# A minibinder at the surface of a bacterial dTTP/UTP pyrophosphatase

Our target is a bacterial dTTP/UTP pyrophosphatase: MKLILASSSPRRAEILRDAGYHFTVLSSAVDETPFPDESPQDLVLRLAQAKAELAAARAVGPAILIAADTEVVLDGHIFGKPRSSDDARRMLEKLSGRSHSVLTGVCLIRLPDAERVSFVETTLVQFAALTDEEIARYLATGEPRDKAGAYAIQGYAARYIPRIEGCYFNVVGLPLARLQQALTELGWTEEYSSAVI

We start from this 89-residue minibinder: MSDEEIMERLKRMIKELREGKKSYEEVKEEARKLMDEIDEEEDGEEELERVLDILERIFRPDPIGPYVLKNIVRAVYYARKRERERRRR

This is the structural model for those sequences.
């Protein structure tokens, strides 16, 4: 049974590809505006479900759709992509010396029967206490500019993250171990996985 | 507008989305127009509940399309509510 990644995220595609999954990509963008009083957990789950549903409505043939939505959360607040260098600085100051959560909602839909599995994966990320000089230096790299929470764990900021509790790939954007369990629940088996390199 | 007329428009939105004749944003705009046509200075909550109930009746023959529209209709409802509240202030 084929896999379809219902995401335009290059990082999610890279995670799946590097782990040896064979899949195609189907764009699935929805309105991501939070509803009033919606918790971050409810938000990521709803958005993952909405993206999977939209992709499933347009997909053809037997397949499993995989959709996800990832948010950086501190003190119940979502930290999106910075609006400016000043905004990125403020985000890093708030994250400095504390642990925050990265939440990814995931939804799988199997076609044609529309059976689904969905979940929210949470990873705690500990951020080292940063000096003003360290923050300024990190901002100068440009890495924070287009990243939720103003950082990427796979980059320069890796030096500031001494510990995580949970799935590393969840912080990148796709919790691979939980995803594999969900695929198994839907009866997916690896086809010709022993094919040539 | 009758429940049957609402149902037929929702079914058409689902069909056009599946066939690729309309984008997500185009279907969202169609949903907004539908809700504008239903809302005659009524409580928007009753309007939302009515549309969601009708979508449940479509669900039996189509286990995917109604879910897509439920998400869209809720997004439209909250957007219209925010605009209404902004105008009162």
């Amino acid at each position: 049974m084929k896999l379809i990644l219902a995401s335009s995220s290059p990082r999610r595609a890279e995670i799946l590809r590097d782990a040896g999954y064979h899949f195609t990509v189907l764009s699935s963008a929805v309105d991501e505006t939070p509803f009033p009083d919606e918790s971050p957990q409810d938000l990521v789950l709803r958005l993952a479900q909405a993206k999977a549903e939209l992709a499933a409505a347009r997909a053809v043939g037997p397949a499993i759709l995989i959709a996800a939505d990832t948010e950086v959360v501190l003190d119940g607040h979502i930290f999106g992509k910075p609006r400016s260098s000043d905004d990125a600085r403020r985000m890093l100051e708030k994250l400095s010396g504390r642990s925050h959560s990265v939440l990814t909602g995931v939804c799988l839909i199997r076609l044609p029967d529309a059976e689904r599995v969905s979940f929210v994966e949470t990873t705690l990320v500990q951020f080292a206490a940063l000096t003003d000089e360290e923050i300024a230096r990190y901002l100068a790299t440009g890495e924070p500019r287009d990243k939720a929470g103003a950082y990427a764990i796979q980059g320069y900021a890796a030096r500031y993250i001494p510990r995580i509790e949970g799935c590393y790939f969840n912080v990148v954007g796709l919790p691979l171990a939980r995803l594999q369990q969900a695929l198994t629940e839907l009866g997916w088996t690896e086809e010709y996985s022993s094919a040539v390199i | 507008m009758s429940d049957e007329e609402i149902m037929e428009r929702l079914k058409r939105m689902i069909k056009e989305l599946r066939e690729g004749k309309k984008s997500y944003e185009e279907v969202k705009e169609e949903a907004r127009k539908l809700m504008d046509e239903i809302d005659e200075e009524e409580d928007g909550e009753e309007e939302l509940e009515r549309v969601l109930d009708i979508l449940e009746r479509i669900f039996r023959p189509d286990p995917i399309g109604p879910y897509v529209l439920k998400n869209i209709v809720r997004a439209v409802y909250y957007a219209r509510k925010r605009e209404r509240e902004r105008r009162r202030r």

Let's walk around the site. A target loop presents V30, D31, F35 and P36. Nearby, a helix offers A50, E53, L54, A56 and A57, and a strand adds A114.

The binder lays helix 4 across this surface, from P63 and I64 against target A114 to R74 and Y78 against target F35. From helix 1, L17 and R18 reach target L54 and A57, respectively. From helix 2, Y24 and K28 both meet target D31.

All the structures and binding effects we discuss are computed, and none is measured. Each trial makes substitutions in the best design so far, which we call the template.

## Along the target helix

Trial 1 is S23D/Y67R, and it is predicted to be neutral. Binder position 23 lies in a loop, with no lasting target contact as serine or aspartate. On helix 4, arginine rests against target E53, as tyrosine does. You might expect a gain from those opposite charges, but the arginine also comes close to the positive target R116, so attraction and repulsion may cancel. We keep the starting design.

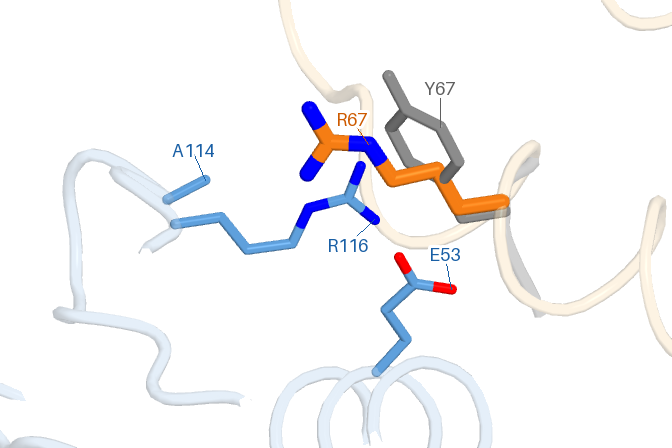
Binder Y67R beside target E53, A114 and R116, with the old side chain in gray, the new one in orange and target residues in blue. In every panel, a dashed line is a polar contact in that particular model; only those that persist from model to model count as bonds in the text.

Trial 2, L17V/R82K, is predicted to bind far worse. In the template, L17 leans on target L54, while R82 on helix 4 only grazes target T33 and P34. The variant cannot be placed reliably, so we have no new contacts to read. Valine is shorter than leucine and less suited to a helix, which could matter, but we cannot separate the two substitutions.

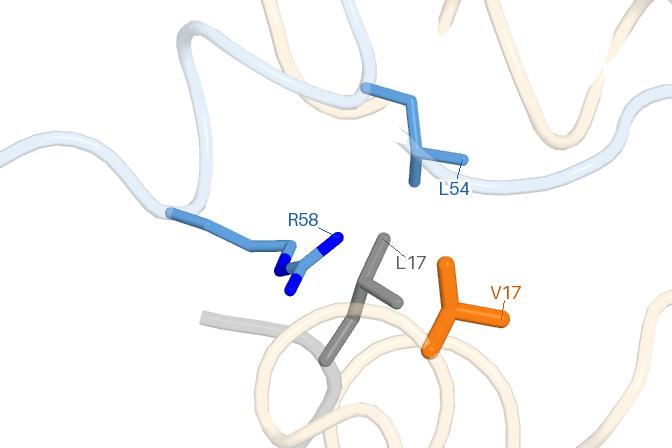
Binder L17V with target L54 and R58.

In trial 3 we have R18F/G20E/Y24H/Y67K, and the modelled interaction gets much weaker. The template's R18 hydrogen-bonds to the backbone of target A57. Its Y24 does the same with target D31 while lying against target V30 and L54. Binder G20, in a loop, brushes target R58, and Y67 meets target E53. No dependable arrangement emerges for the variant. Phenylalanine's side chain cannot donate a hydrogen bond and histidine lacks tyrosine's reach, so both backbone links may be at risk.

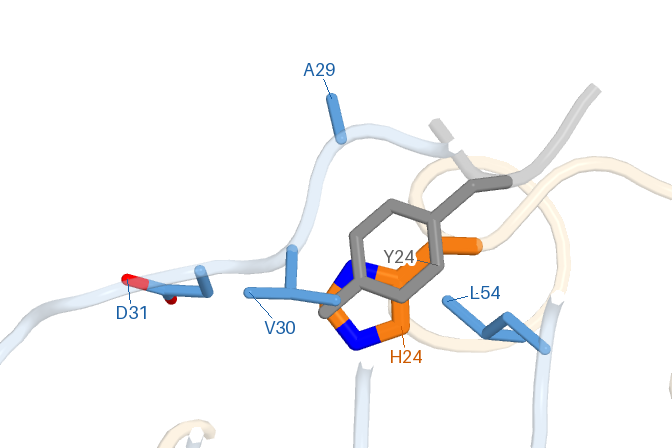
Binder Y24H with target A29, V30, D31 and L54.

Trial 4, P66F/Y67R, is expected to enhance affinity. Binder R67 again sits against target E53 and near target R116, and position 66 has no persistent target contact before or after. The contacts do not explain the gain. Comparison with trial 1 points toward P66F, perhaps because removing a proline steadies helix 4, although that trial also includes S23D. Both substitutions go into the new template.

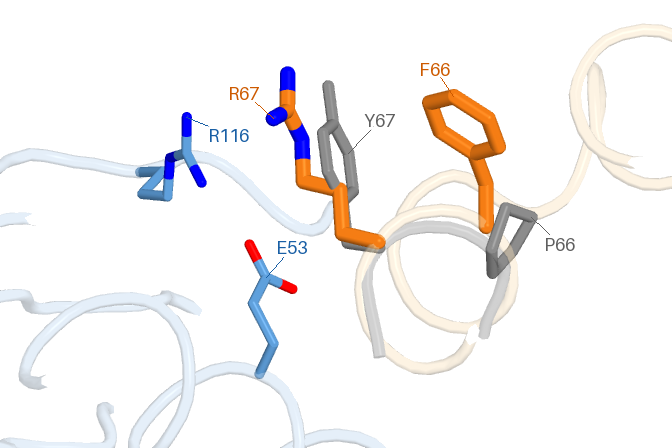
Binder Y67R and P66F with target E53 and R116.

## From the target loop to the strands

Trial 5 brings Y24P/N71L, predicted to be strongly deleterious. Proline keeps the contact with target L54 but gives up target V30 and D31, including the backbone hydrogen bond. Binder L17 also loses its hold on L54. On helix 4, leucine at 71 retains target A50 and adds target E53. The lost loop contacts, together with a proline in helix 2, seem the likelier cause.

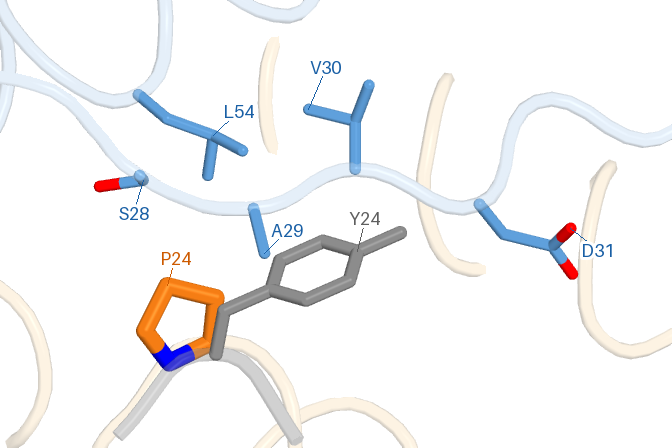
Binder Y24P with target S28, A29, V30, D31 and L54.

Trial 6, I64Y/R67H, is expected to reduce affinity sharply. Tyrosine keeps isoleucine's contacts with target A56, A57 and A114 and extends to target E53, I109 and L111. Histidine stays on E53 without the charge conflict at target R116. Elsewhere, binder N71 gains a hydrogen bond to E53 and binder A75 meets target D31, while binder V68 loses E53. So a wider spread of contacts can accompany a poorer prediction. Perhaps the bulky ring changes how helix 4 sits, but the contacts leave this unresolved.

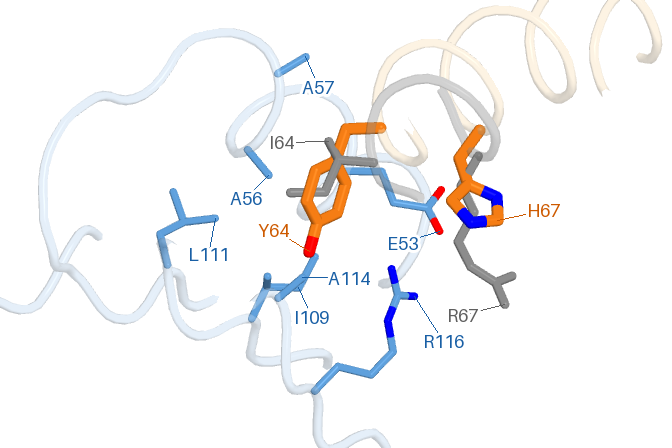
Binder I64Y and R67H with target E53, A56, A57, I109, L111, A114 and R116.

Trial 7 combines E29A/I64V/N71E/A75V and is predicted to bind better. Position 29, on helix 2, has no regular target partner either way. The smaller V64 keeps target A56 and A57 but lets go of A114. Glutamate at 71 stays against target A50 and adds a salt bridge to target R46. Valine at 75 settles against target D31 and F35, which alanine only skims. The new charge pair and the closer fit are plausible contributors, though neither is tested alone.

All four substitutions are carried forward. In this new template, binder R67 also forms a salt bridge with target E53 and a hydrogen bond to the backbone of target A114.

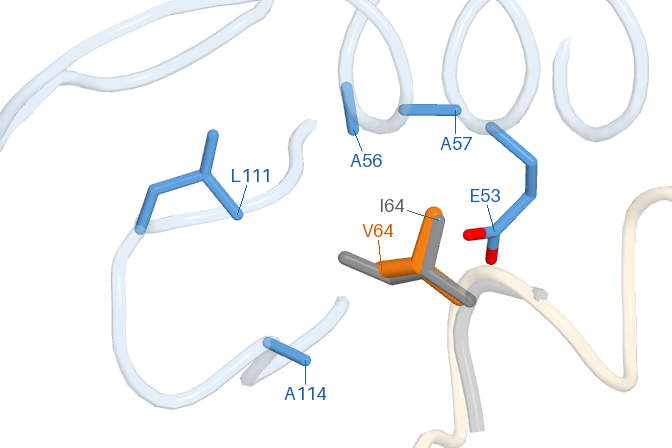
Binder I64V with target E53, A56, A57, L111 and A114.

## Around target F35 and R46

With trial 8, L17I/R18K/R74A/Y78F, the modelled interaction gets far weaker. These substitutions reach two patches: binder L17 and R18 against target L54 and A57, and binder R74 and Y78 around target F35. The variant's placement is too uncertain to assign contacts. Three changes look conservative, yet they alter branching, remove a guanidinium group and delete a hydroxyl, while R74A removes most of a side chain. Any of them could contribute.

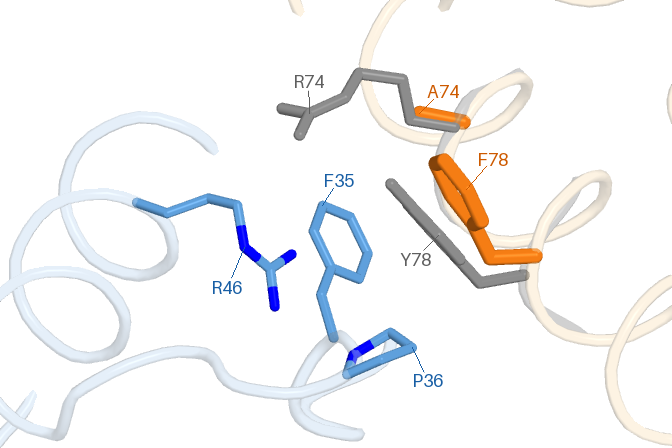
Binder Y78F and R74A with target F35, P36 and R46, the variant superimposed on the template's pose.

Trial 9, L17M/Y24Q/E71Y/R74M, is predicted to be deleterious. M17 hardly reaches target L54. Q24 keeps L54 but trades target V30 and D31 for a hydrogen bond to the backbone of target A29. Interestingly, Y71 takes over V30 and the D31 backbone bond, while leaving target R46. M74 stays on target F35. The salt bridges from binder 71 to R46 and from binder K28 to D31 both disappear, and the new contacts apparently do not compensate.

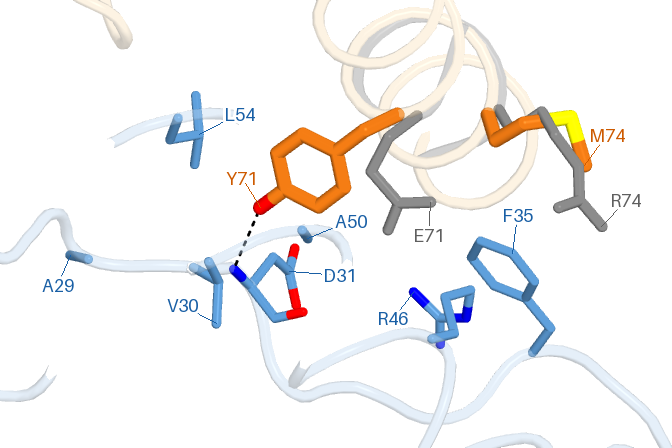
Binder E71Y and R74M with target A29, V30, D31, F35, R46, A50 and L54.

Trial 10 is E71L/R74S, which is expected to reduce affinity. Leucine touches target R46, A50 and E53, and serine still touches target F35. What leucine cannot supply is the salt bridge to R46. That suggests the charge at binder 71 is useful, although shortening residue 74 may also cost something.

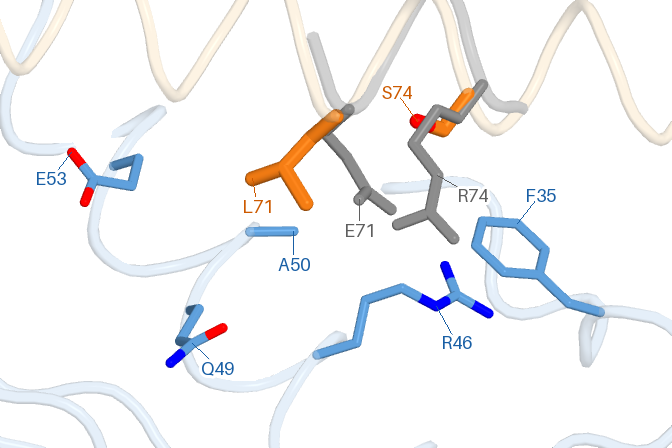
Binder E71L and R74S with target F35, R46, Q49, A50 and E53.

## Around target E53 and D31

Trial 11, R18K/Y24L/R67Y/V68D, is predicted to bind much worse. There is no trustworthy model of this complex, so we reason from the template. Leucine cannot reproduce Y24's hydrogen bond to target D31, and tyrosine cannot replace R67's salt bridge. Aspartate at 68 would put a negative charge where valine touches target E53, itself negative. Lysine at 18 may also alter the fit at target A57.

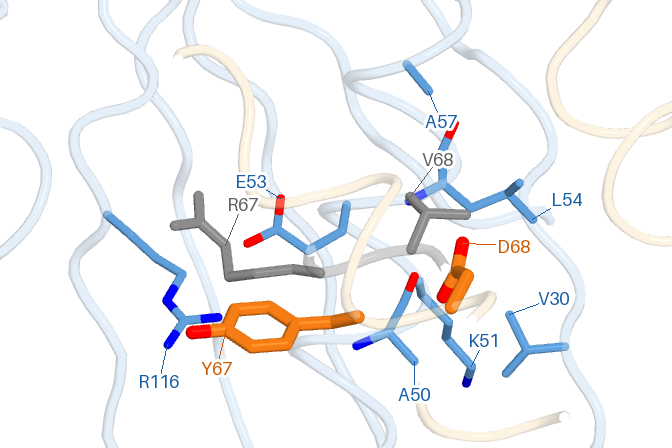
Binder R67Y and V68D overlaid on the template's pose, with target residues including A50, E53, L54 and R116.

For trial 12, R67K/E71L, the predicted effect is strongly deleterious. Both original residues make salt bridges, to target E53 and R46 respectively, and the variant has no well-defined position. Lysine keeps the charge but lacks arginine's broad, flat end. E71L also occurs in the milder loss of trial 10, so lysine may be a poor substitute here, though those variants differ at 74 too.

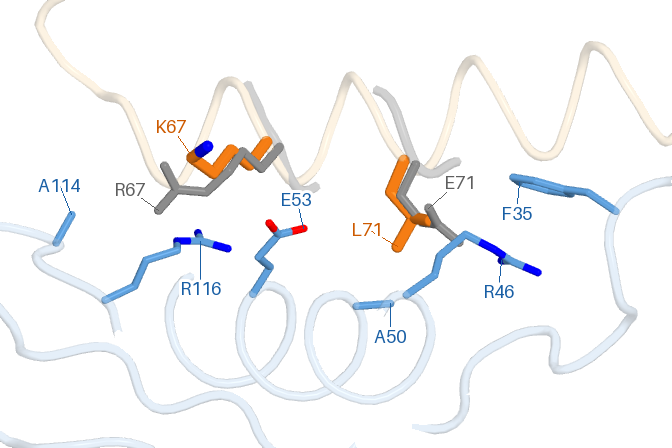
Binder R67K and E71L with target F35, R46, A50, E53, A114 and R116.

Trial 13, Y24V/V75E, is expected to reduce affinity greatly. Both template residues touch target D31, and we cannot say reliably where their replacements land. Valine lacks tyrosine's length and hydroxyl, while glutamate would bring a like charge toward D31. Either could loosen the hold on the target loop.

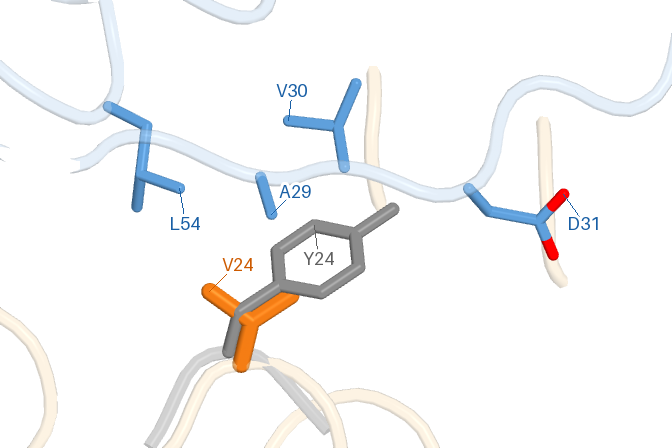
Binder Y24V placed in the template's pose, with target A29, V30, D31 and L54.

Trial 14 makes R50K/R67W, and the modelled interaction is essentially unchanged. Binder position 50, on helix 3, makes no consistent target contact with either residue. Tryptophan at 67 gives up the salt bridge and backbone hydrogen bond, but lies against target E53, I109, A114 and R116 without charge repulsion. Broad packing may balance the lost polar interactions. The template stays.

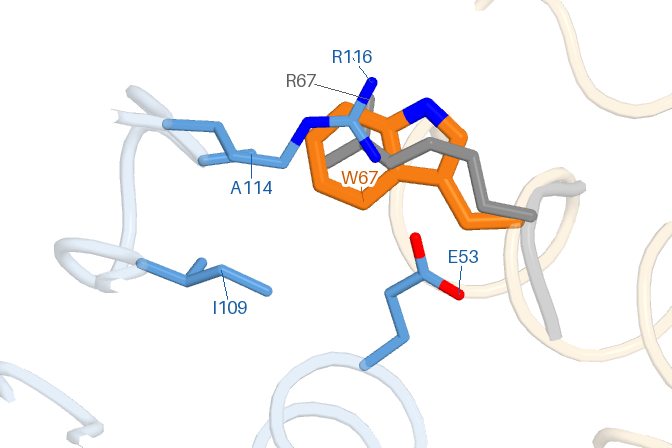
Binder R67W with target E53, I109, A114 and R116.

Trial 15, Y24V/R67D/E71D/Y78V, is predicted to bind far worse. The variant yields no credible placement. It removes two aromatic rings that rest on the target loop, puts an acid at the position facing target E53, and shortens the side chain that reaches target R46. Each is a plausible liability, and we cannot rank them.

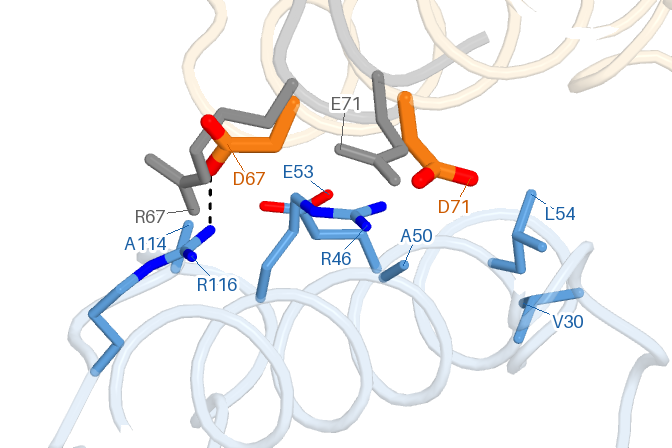
Binder R67D and E71D with target residues including R46, A50, E53 and R116.

## What this surface asks of a binder

The best design overall comes from trial 7. It carries E29A/I64V/P66F/Y67R/N71E/A75V and is predicted to bind better than the start, with a confidently modelled interface.

Here is its sequence: MSDEEIMERLKRMIKELREGKKSYEEVKAEARKLMDEIDEEEDGEEELERVLDILERIFRPDPVGFRVLKEIVRVVYYARKRERERRRR

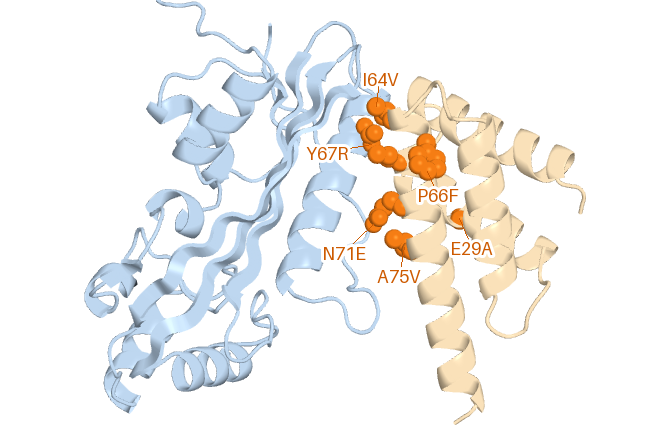
The final complex, with the target in pale blue, the binder in pale orange and side chains that differ from the start as orange spheres.

Because substitutions always come in groups, our lessons about single positions remain inferences. At the target loop, the predictions favor tyrosine at binder 24, for its ring and its hydrogen bond, and K28 to pair with target D31. Around target F35, they favor keeping binder R74, V75 and Y78.

Along the target helix, they favor leucine at binder 17, arginine at 18, compact hydrophobic residues at 64 and 68, and glutamate at 71 to reach target R46. Binder P63 covers target A114, and position 67 accepts a large, flat side chain such as arginine or tryptophan.

The predictions disfavor combinations that replace binder Y24 or L17, enlarge residue 64, give up the salt bridge to target R46, or set acidic side chains against target D31 and E53.